# Reading a Nanobody Interface on Protein NrdI

Target, Protein NrdI from Bacillales: MFIVFDSKTGNVRRFVQKLGLPEHNLIELKAGLKVYEPFILLTYTTGMGQVPQTTLDFLKANHTNLYAVVSSGNKNWGQNFALSANKISNMYGVPILHKFEMSGMPEDVEIVRERVQNISYETHRIKQRSDTA

Starting nanobody, numbered sequentially along the chain: QVQLVESGGGLVQAGASLRLSCAASGSIDILSFGVFGWYRQAPGKQRELVAAIFTGGRFINYADSVKGRFTISRDRAKNMVYLQMNSLKPEDTAVYYCNFVDLYARGGKESWGQGTQVTVSS

A model of the two together, with the target as the first chain:
């Protein structure tokens, strides 16, 4: 499972590094990036609960392979905490796997890692079940 | 927590089409992150996967025996999953089951429907 991430201040990048996933599965978002494989998006929230423009532009071209979203935020924003995940979920009909503050705590990393691994495990199990036993 | 109810089975002649429906109900959050599947079990055989679709994105897998003839689809607004079965063969005769795997749960948690009979006569 690929992880595409968007990071401005390094918080999301540090979170992604803590996941302990293979480097070739981690893709930092840049202008013009095209992803032809299923991916989970990790992004941040800007201003008053807004989706970063770089994230919006990427998803406009790449949302058909988007499986789920994770967002960082700051709890000082109250109801605006990590709202970029909610907006993306509403736009594209994908689940929110998790929200975390800043670069995340160990329990945030564990939750996201487990949910990413659940997708990978089920994908493998479906392929095995497509063969007659 | 998740309940699945299949419908649309019946007796048809070879070459005909049927559309199976699966109505899913339960927690909206749980139903947002998982895998829906159609499985079938013929008499004396093991249950086998027919088709699968993720809720959070697009991933479709088909058993080789049904590729090009069967299509899985989802109506998210109605929490419905469909199996369009074209060019049916006697070998497709089975009980068809709807399945859901909750990917929020550690290790996944499966839910099964009670099944619907499809019988294809020659």
């Amino acid at each position: 499972m690929f992880i595409v991430f968007d990071s401005k201040t390094g918080n999301v990048r540090r979170f992604v590094q803590k996941l302990g996933l293979p480097e070739h599965n981690l893709i930092e978002l840049k202008a013009g990036l095209k992803v032809y494989e299923p991916f989970i998006l990790l992004t941040y929230t800007t201003g008053m609960g807004q989706v970063p423009q770089t994230t919006l532009d990427f998803l406009k071209a790449n949302h058909t392979n988007l499986y789920a979203v994770v967002s960082s935020g700051n709890k000082n924003w109250g109801q605006n905490f990590a709202l970029s995940a909610n907006k993306i979920s509403n736009m594209y009909g994908v689940p929110i796997l998790h929200k975390f503050e800043m670069s995340g705590m160990p329990e945030d990393v564990e939750i996201v890692r487990e949910r990413v691994q659940n997708i990978s495990y089920e994908t493998h199990r479906i392929k095995q079940r497509s063969d007659t036993a | 927590q998740v309940q699945l109810v299949e419908s649309g089975g019946g007796l048809v002649q070879a070459g005909a089409s049927l559309r199976l429906s699966c109505a899913a109900s339960g927690s909206i959050d749980i139903l947002s992150f998982g895998v829906f599947g159609w499985y079938r079990q013929a008499p004396g055989k093991q249950r086998e996967l027919v088709a699968a679709i993720f809720t959070g994105g697009r991933f479709i897998n088909y058993a080789d025996s049904v590729k090009g003839r069967f299509t899985i689809s989802r109506d998210r607004a109605k929490n419905m999953v469909y199996l369009q079965m074209n060019s049916l063969k006697p070998e497709d005769t089975a009980v068809y089951y709807c399945n859901f795997v909750d990917l929020y749960a550690r290790g996944g948690k499966e839910s099964w429907g009670q099944g619907t009979q499809v019988t294809v006569s020659s």

Every rise, fall or lack of change reported here, like every structure, is a computed estimate and not a measurement.

## CDR2 at position 54

In the starting design, CDR2 carries an aromatic residue at position 54. What does Phe54Ser, a change to a small polar side chain, do?

Result: Predicted affinity falls, so Phe54 stays. Phe54 rests against the target's Tyr67 and Ile119, while Ser54 only grazes Tyr67. Elsewhere the binder's Phe33 reaches Tyr67, Tyr39 hydrogen-bonds to Arg125, and Arg58 hydrogen-bonds to the backbone of His63. The lost aromatic contact may outweigh these gains.

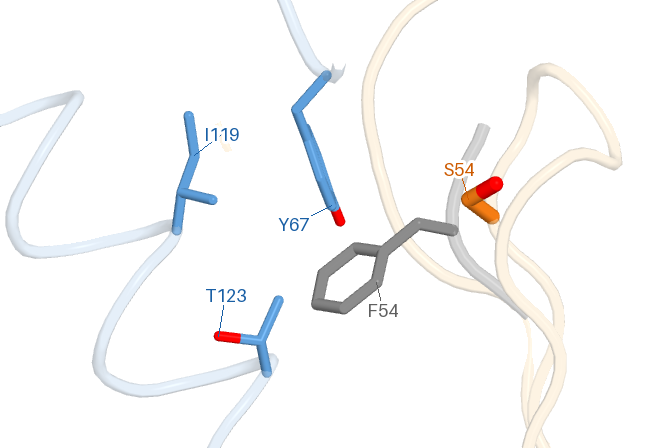
Phe54Ser in close-up, with the old side chain gray, the new one orange and the target's Tyr67, Ile119 and Thr123 blue. Throughout, dashed lines are the polar contacts of just the one model drawn; some don't hold up in repeat predictions, and the text doesn't count them.

The same position can take a larger polar side chain. How does Phe54Asn compare?

Result: This mutant scores above the working design and replaces it. Asn54 also has only a slight contact with Tyr67, so its own contacts do not separate it from serine. The visible difference lies nearby, where the binder's Phe59 now sits against the target's Pro38, Asn65 and Leu66. Why asparagine favors that arrangement is not clear from the contacts.

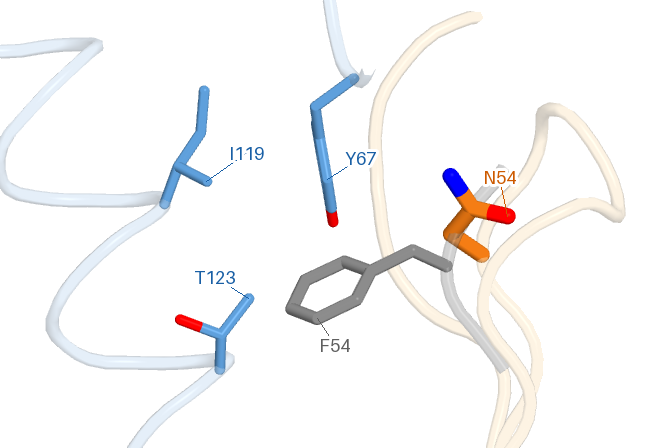
Phe54Asn, shown with the target's Tyr67, Ile119 and Thr123.

## CDR3 and position 58

Two CDR3 residues change together: Val101Arg adds a positive charge and Arg106Ile removes one. What is the combined effect?

Result: The pair is predicted to bind much more weakly, and neither mutation is kept. Val101 lies against the target's Glu122; Arg101 keeps that contact and adds a salt bridge, but also brings its charge close to Arg125. Ile106 still touches Glu114 but cannot keep the salt bridge Arg106 makes there. That lost charge pairing is a plausible cause, though the two mutations are not separated.

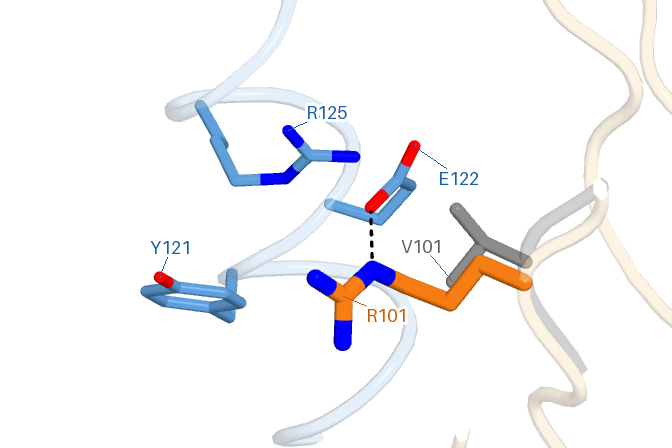
Val101Arg beside the target's Tyr121, Glu122 and Arg125.

Arg58Pro in CDR2 comes with Gly107Arg in CDR3. Does the interface tolerate both?

Result: Predicted affinity falls sharply, and the working design is unchanged. Before the change, Arg58 hydrogen-bonds to His63 and to the backbone of Tyr92, while Gly107 lies at the edge of Asn118. The model settles on no reliable placement for this mutant, so its new contacts cannot be read. Proline cannot replace arginine's side-chain hydrogen bonds, which may contribute, but Gly107Arg could be equally responsible.

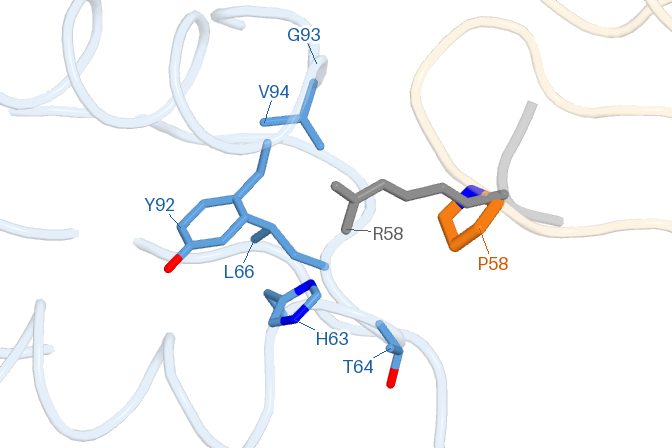
Arg58Pro laid onto the earlier design's pose, with the target's His63, Thr64, Leu66, Tyr92, Gly93 and Val94.

## The phenylalanines of CDR1 and CDR2

Phe33, in CDR1, is already aromatic. What follows from the larger aromatic ring of Phe33Trp?

Result: This single mutation is predicted to be very harmful, and Phe33 remains. Yet Trp33 keeps the contacts with the target's Pro95, Leu97 and Ile119 and adds Tyr67, and Arg58 gains a hydrogen bond to the backbone of Leu66. The only listed loss is Leu49's contact with Ser130. Contacts alone do not explain so large a drop; tryptophan's extra bulk may fit poorly here.

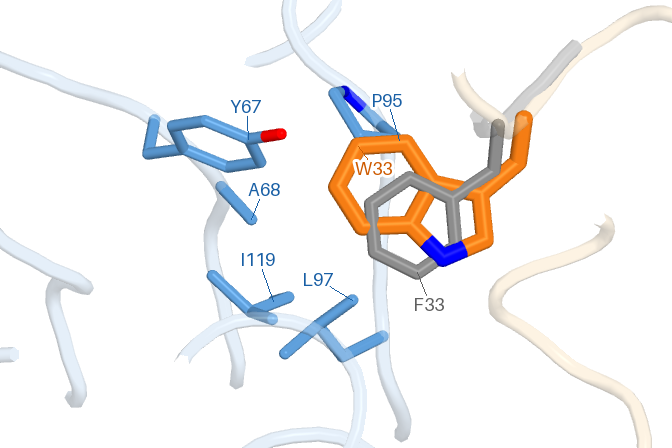
Phe33Trp with the target's Tyr67, Ala68, Pro95, Leu97 and Ile119.

Phe59Ile in CDR2 is paired with Arg106Gln in CDR3. Can a smaller nonpolar residue and an uncharged polar one stand in?

Result: The mutant scores far below the working design and is dropped. Phe59 touches Pro38, Asn65, Leu66 and Tyr67, whereas Ile59 holds no steady contact with the target. Gln106 stays against Glu114 but loses the salt bridge. New contacts from Arg58 and Ile60 do not rescue the prediction. Lost aromatic surface and lost charge pairing may both matter, and their shares are unknown.

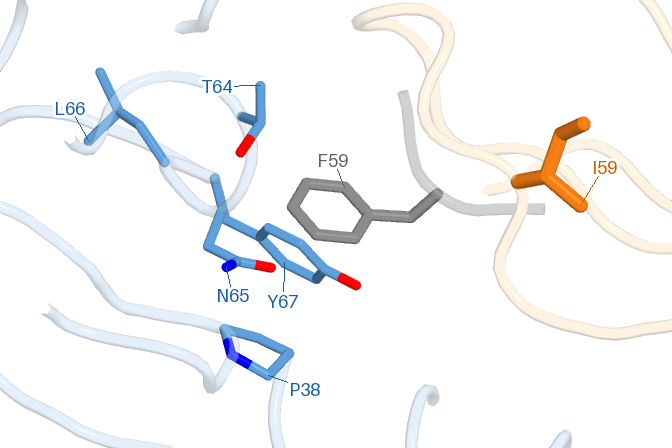
Phe59Ile with the target's Pro38, Thr64, Asn65, Leu66 and Tyr67.

Now two CDR2 residues change, Ala52Ile and Phe59Leu. How does the loop cope with one larger and one smaller nonpolar side chain?

Result: It is predicted to bind much more weakly, so Ala52 and Phe59 are retained. In the working design, Ala52 sits against the target's Ile126, and Phe59 covers Pro38, Asn65, Leu66 and Tyr67. The mutant has no dependable modelled pose, so its replacement contacts are unknown. Leucine offers less surface than phenylalanine, but the bulkier Ile52 may be just as much to blame.

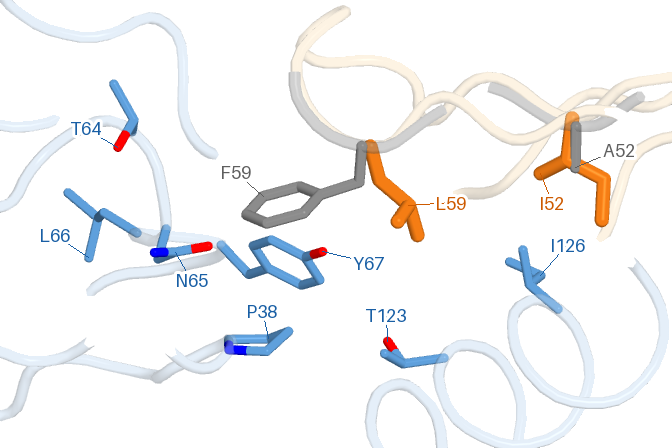
Ala52Ile and Phe59Leu with the target's Pro38, Thr64, Asn65, Leu66, Tyr67, Thr123 and Ile126.

## Polar and nonpolar contacts across the loops

Val35Leu in CDR1 and Glu110Asp in CDR3 both preserve the general character of the side chain. Is that enough?

Result: Predicted affinity falls, and the working design stands. Val35 touches the target's Glu122 and Ile126; Leu35 keeps only Glu122. Glu110 forms a salt bridge with Arg125, but Asp110 has no steady contact. Aspartate has the same charge on a shorter side chain, which may leave it out of reach. The effect of Val35Leu cannot be judged separately.

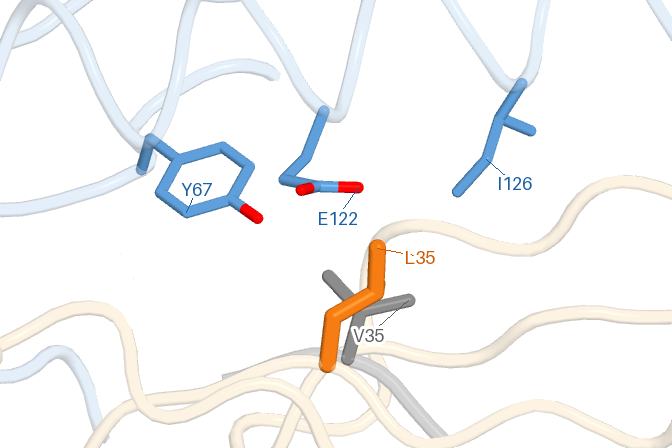
Val35Leu with the target's Tyr67, Glu122 and Ile126.

Arg58Thr in CDR2 is joined by Leu103Trp in CDR3. What does the combination do?

Result: It is predicted to be very harmful and is not carried forward. Arg58 supplies hydrogen bonds to His63 and the backbone of Tyr92. Leu103 sits against Asn118, Ile119 and Glu122, and its backbone hydrogen-bonds to Asn118. With no trustworthy placement for the mutant, its contacts stay unknown. Tryptophan's size could disturb a spot that holds leucine, but the arginine is lost too.

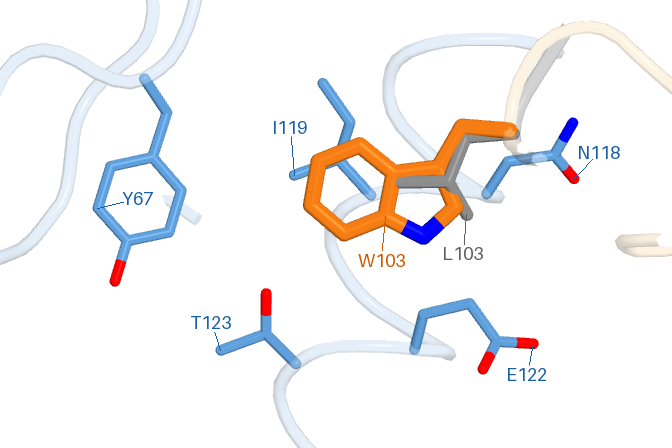
Leu103Trp with the target's Tyr67, Asn118, Ile119, Glu122 and Thr123.

Arg58Ser again shortens position 58, this time alongside Tyr104Leu in CDR3. Where does the prediction land?

Result: It is essentially level with the working design, which is kept. Ser58 trades the bonds to His63 and Tyr92 for one to the backbone of Leu66. Leu104 still touches Arg115 but loses tyrosine's hydrogen bond to the backbone of Ile96. Phe59 shifts from Pro38, Asn65 and Leu66 toward Thr123 and Ile126, and Asn54 settles against Tyr67. These gains and losses may offset one another.

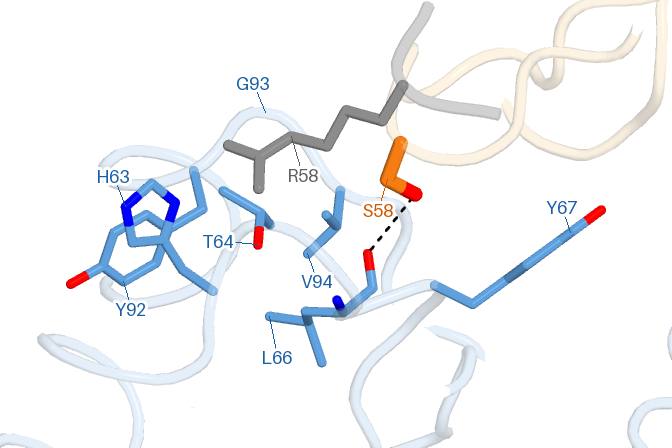
Arg58Ser with the target's His63, Thr64, Leu66, Tyr67, Tyr92, Gly93 and Val94.

Asn54Asp changes little in size but adds a negative charge in CDR2. Does it matter?

Result: The mutant scores below the working design, so Asn54 stays. Asp54 does gain a hydrogen bond to the target's Tyr67, where Asn54 has only a slight contact. Meanwhile Tyr39 exchanges its contacts with Arg129 for a hydrogen bond to Arg125, and Leu49 leaves Ser130. The added charge may be unfavorable, but the mixed contacts do not prove it.

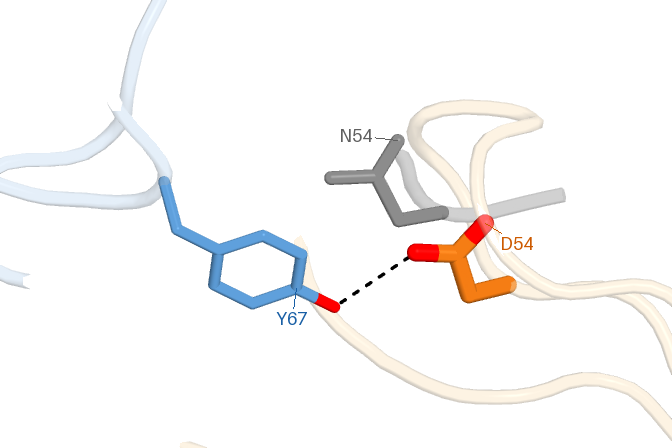
Asn54Asp beside the target's Tyr67.

Val101Ile and Arg106Leu make a wholly nonpolar pair in CDR3. What is their effect?

Result: Predicted affinity drops steeply, and both original residues remain. Ile101 still touches Glu122, much as Val101 does. Leu106 touches Glu114 without arginine's salt bridge. Val35 also loses Glu122, and Tyr104 loses its bond to the backbone of Ile96. The missing positive charge at 106 is the likelier cause, though Val101Ile is not tested alone.

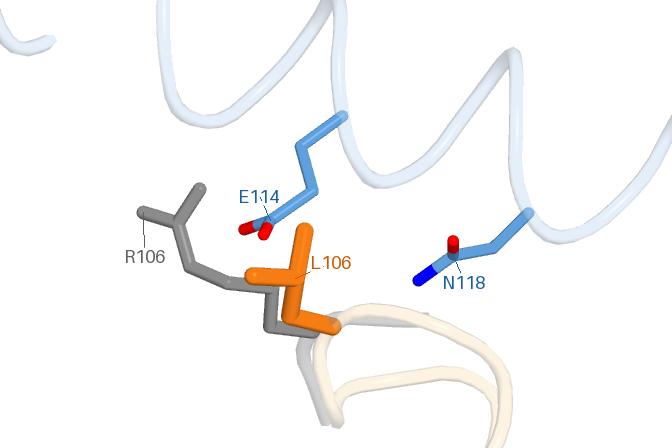
Arg106Leu with the target's Glu114 and Asn118.

## CDR3 and the edges of the loops

Tyr104Trp enlarges an aromatic residue in CDR3, and Gly108Ser adds a small polar side chain nearby. What do they do together?

Result: The mutant is predicted to bind more tightly and becomes the working design. Trp104 gives up tyrosine's hydrogen bond to the backbone of Ile96, but touches Leu97 as well as Arg115. Ser108 hydrogen-bonds to Asn118, which Gly108 merely brushes. Wider aromatic contact and the added polar contact may both help; neither can claim the gain alone.

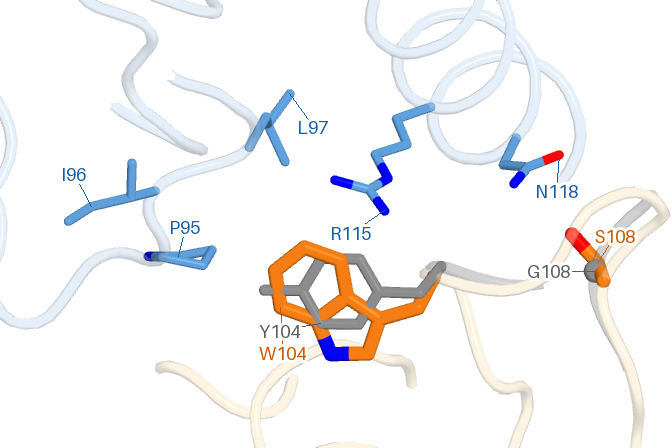
Tyr104Trp and Gly108Ser with the target's Pro95, Ile96, Leu97, Arg115 and Asn118.

Thr55Met places a longer, nonpolar side chain in CDR2. Does the interface respond?

Result: The mutation is predicted to be harmful, and Thr55 is kept. Neither residue has a steady contact with the target, and no other contact change is seen. The model's contacts therefore leave this fall unexplained.

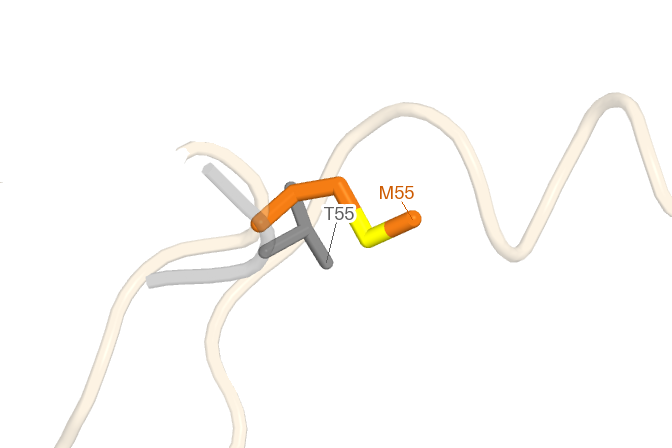
Thr55Met, with no target residue close enough to be drawn.

Val35Thr in CDR1 is combined with Arg58Pro in CDR2. How does this pair fare?

Result: It scores below the working design, and neither mutation is carried forward. Thr35 keeps valine's contacts with Glu122 and Ile126. Pro58 touches Pro38 and Tyr67, but gives up arginine's contact with Tyr92 and its hydrogen bonds to the backbone of His63 and Tyr92. Phe59 leaves Asn65 and Leu66 for Met1, Phe33 gains Arg115, and Asn54 hydrogen-bonds to Tyr67. The lost arginine bonds are a reasonable suspect, not an isolated cause.

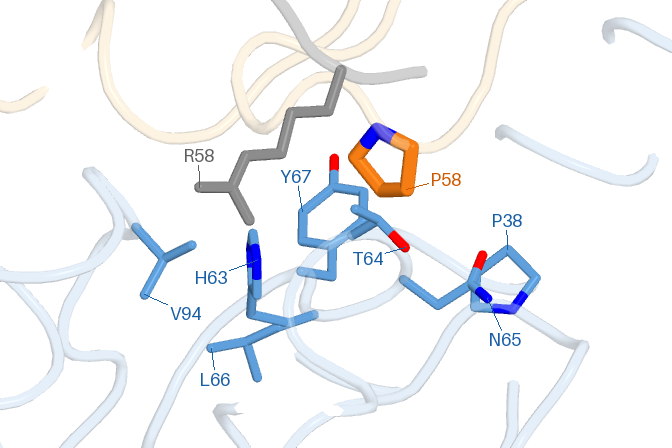
Arg58Pro with the target's Pro38, His63, Thr64, Asn65, Leu66, Tyr67 and Val94.

Lys109Thr removes a positive charge from CDR3. Is that charge needed?

Result: The mutation is predicted to be harmless but brings no gain, so Lys109 remains in the working design. Neither side chain makes steady contact with the target, which fits the lack of change.

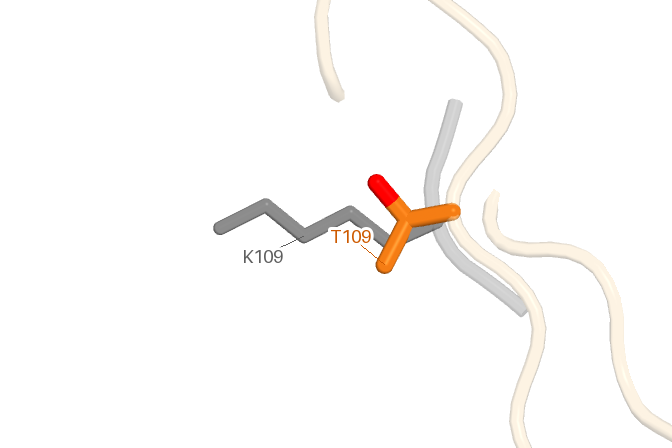
Lys109Thr, with no target residue near enough to be drawn.

Ala105Met and Arg106Asn alter neighboring CDR3 residues. What becomes of their contacts?

Result: Predicted affinity falls heavily, and the working design is unchanged. The backbone of Ala105 hydrogen-bonds to Asn118, a bond missing from the mutant, where Met105 makes only passing contact. Asn106 has slight contact with Glu114 and Asn118 in place of arginine's salt bridge. Val35 also loses Glu122. The lost charge pairing may contribute, but Ala105Met clouds the comparison.

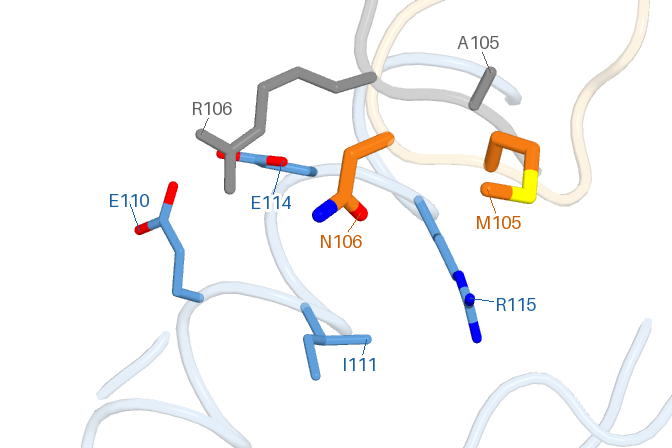
Ala105Met and Arg106Asn with the target's Glu110, Ile111, Glu114 and Arg115.

## CDR1 at positions 33 and 35

Phe33Leu replaces an aromatic residue with a smaller nonpolar one, and Val35Thr adds a hydroxyl group. What does this CDR1 pair do?

Result: The mutant scores above the working design and takes its place. Leu33 keeps Pro95, Leu97 and Ile119, giving up Tyr67 but gaining Arg115. Thr35 keeps Glu122 and Ile126 and adds a hydrogen bond to Glu122. Arg58 reaches Val94, Arg76 reaches Gly93, and Trp104's backbone bonds to Arg115, while the backbones of Leu103 and Ala105 lose their bonds to Asn118. The new polar contact may help, but the credit belongs to the pair.

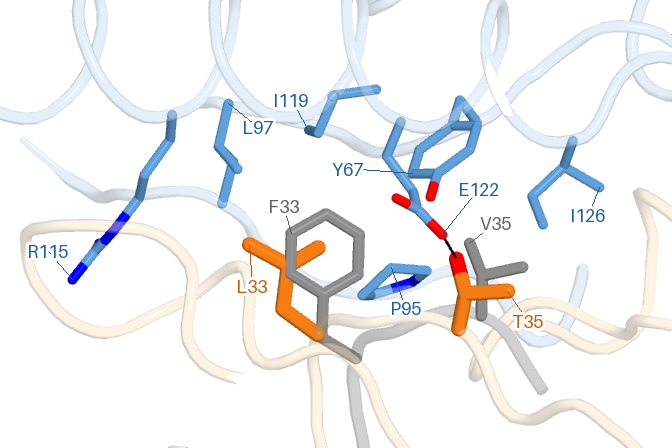
Phe33Leu and Val35Thr with the target's Tyr67, Pro95, Leu97, Arg115, Ile119, Glu122 and Ile126.

## The whole complex

This last mutant is the best design overall. It carries Phe33Leu, Val35Thr, Phe54Asn, Tyr104Trp and Gly108Ser, and is predicted to bind far more tightly than the start.

Best design: QVQLVESGGGLVQAGASLRLSCAASGSIDILSLGTFGWYRQAPGKQRELVAAINTGGRFINYADSVKGRFTISRDRAKNMVYLQMNSLKPEDTAVYYCNFVDLWARGSKESWGQGTQVTVSS

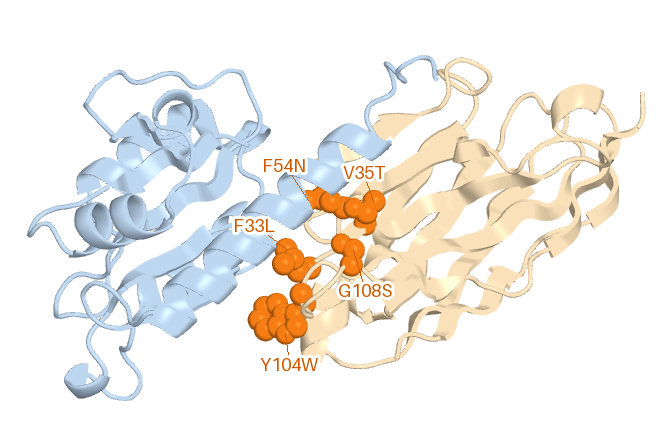
The whole final complex, with the target pale blue, the binder pale orange and the side chains that differ from the start as orange spheres.

## What this target wants from a binder

The predictions favor a nonpolar side chain at position 33, against the target's Pro95, Leu97 and Ile119. Leucine is in the best design, phenylalanine is workable, and tryptophan alone is strongly disfavored. At 35, threonine can bond to Glu122, though its benefit appears only alongside Leu33.

In CDR2, keep Phe59 over Pro38, Asn65, Leu66 and Tyr67; both smaller replacements score far lower, though always with a second mutation. Asparagine is the favored residue at 54, ahead of phenylalanine, serine and aspartate. Arg58 supplies hydrogen bonds around His63 and Tyr92. Proline and threonine there accompany losses, but serine appears in a neutral pair, so arginine is preferred and not proven essential.

In CDR3, the clearest pattern is a positive charge at 106 facing Glu114: every mutant without it falls far, though none tests it alone. Glu110 complements Arg125, and shortening it is risky. Leu103 fills a nonpolar spot, and Trp104 lies against Arg115. Position 109 tolerates change, while Thr55 is best left alone even without a visible contact.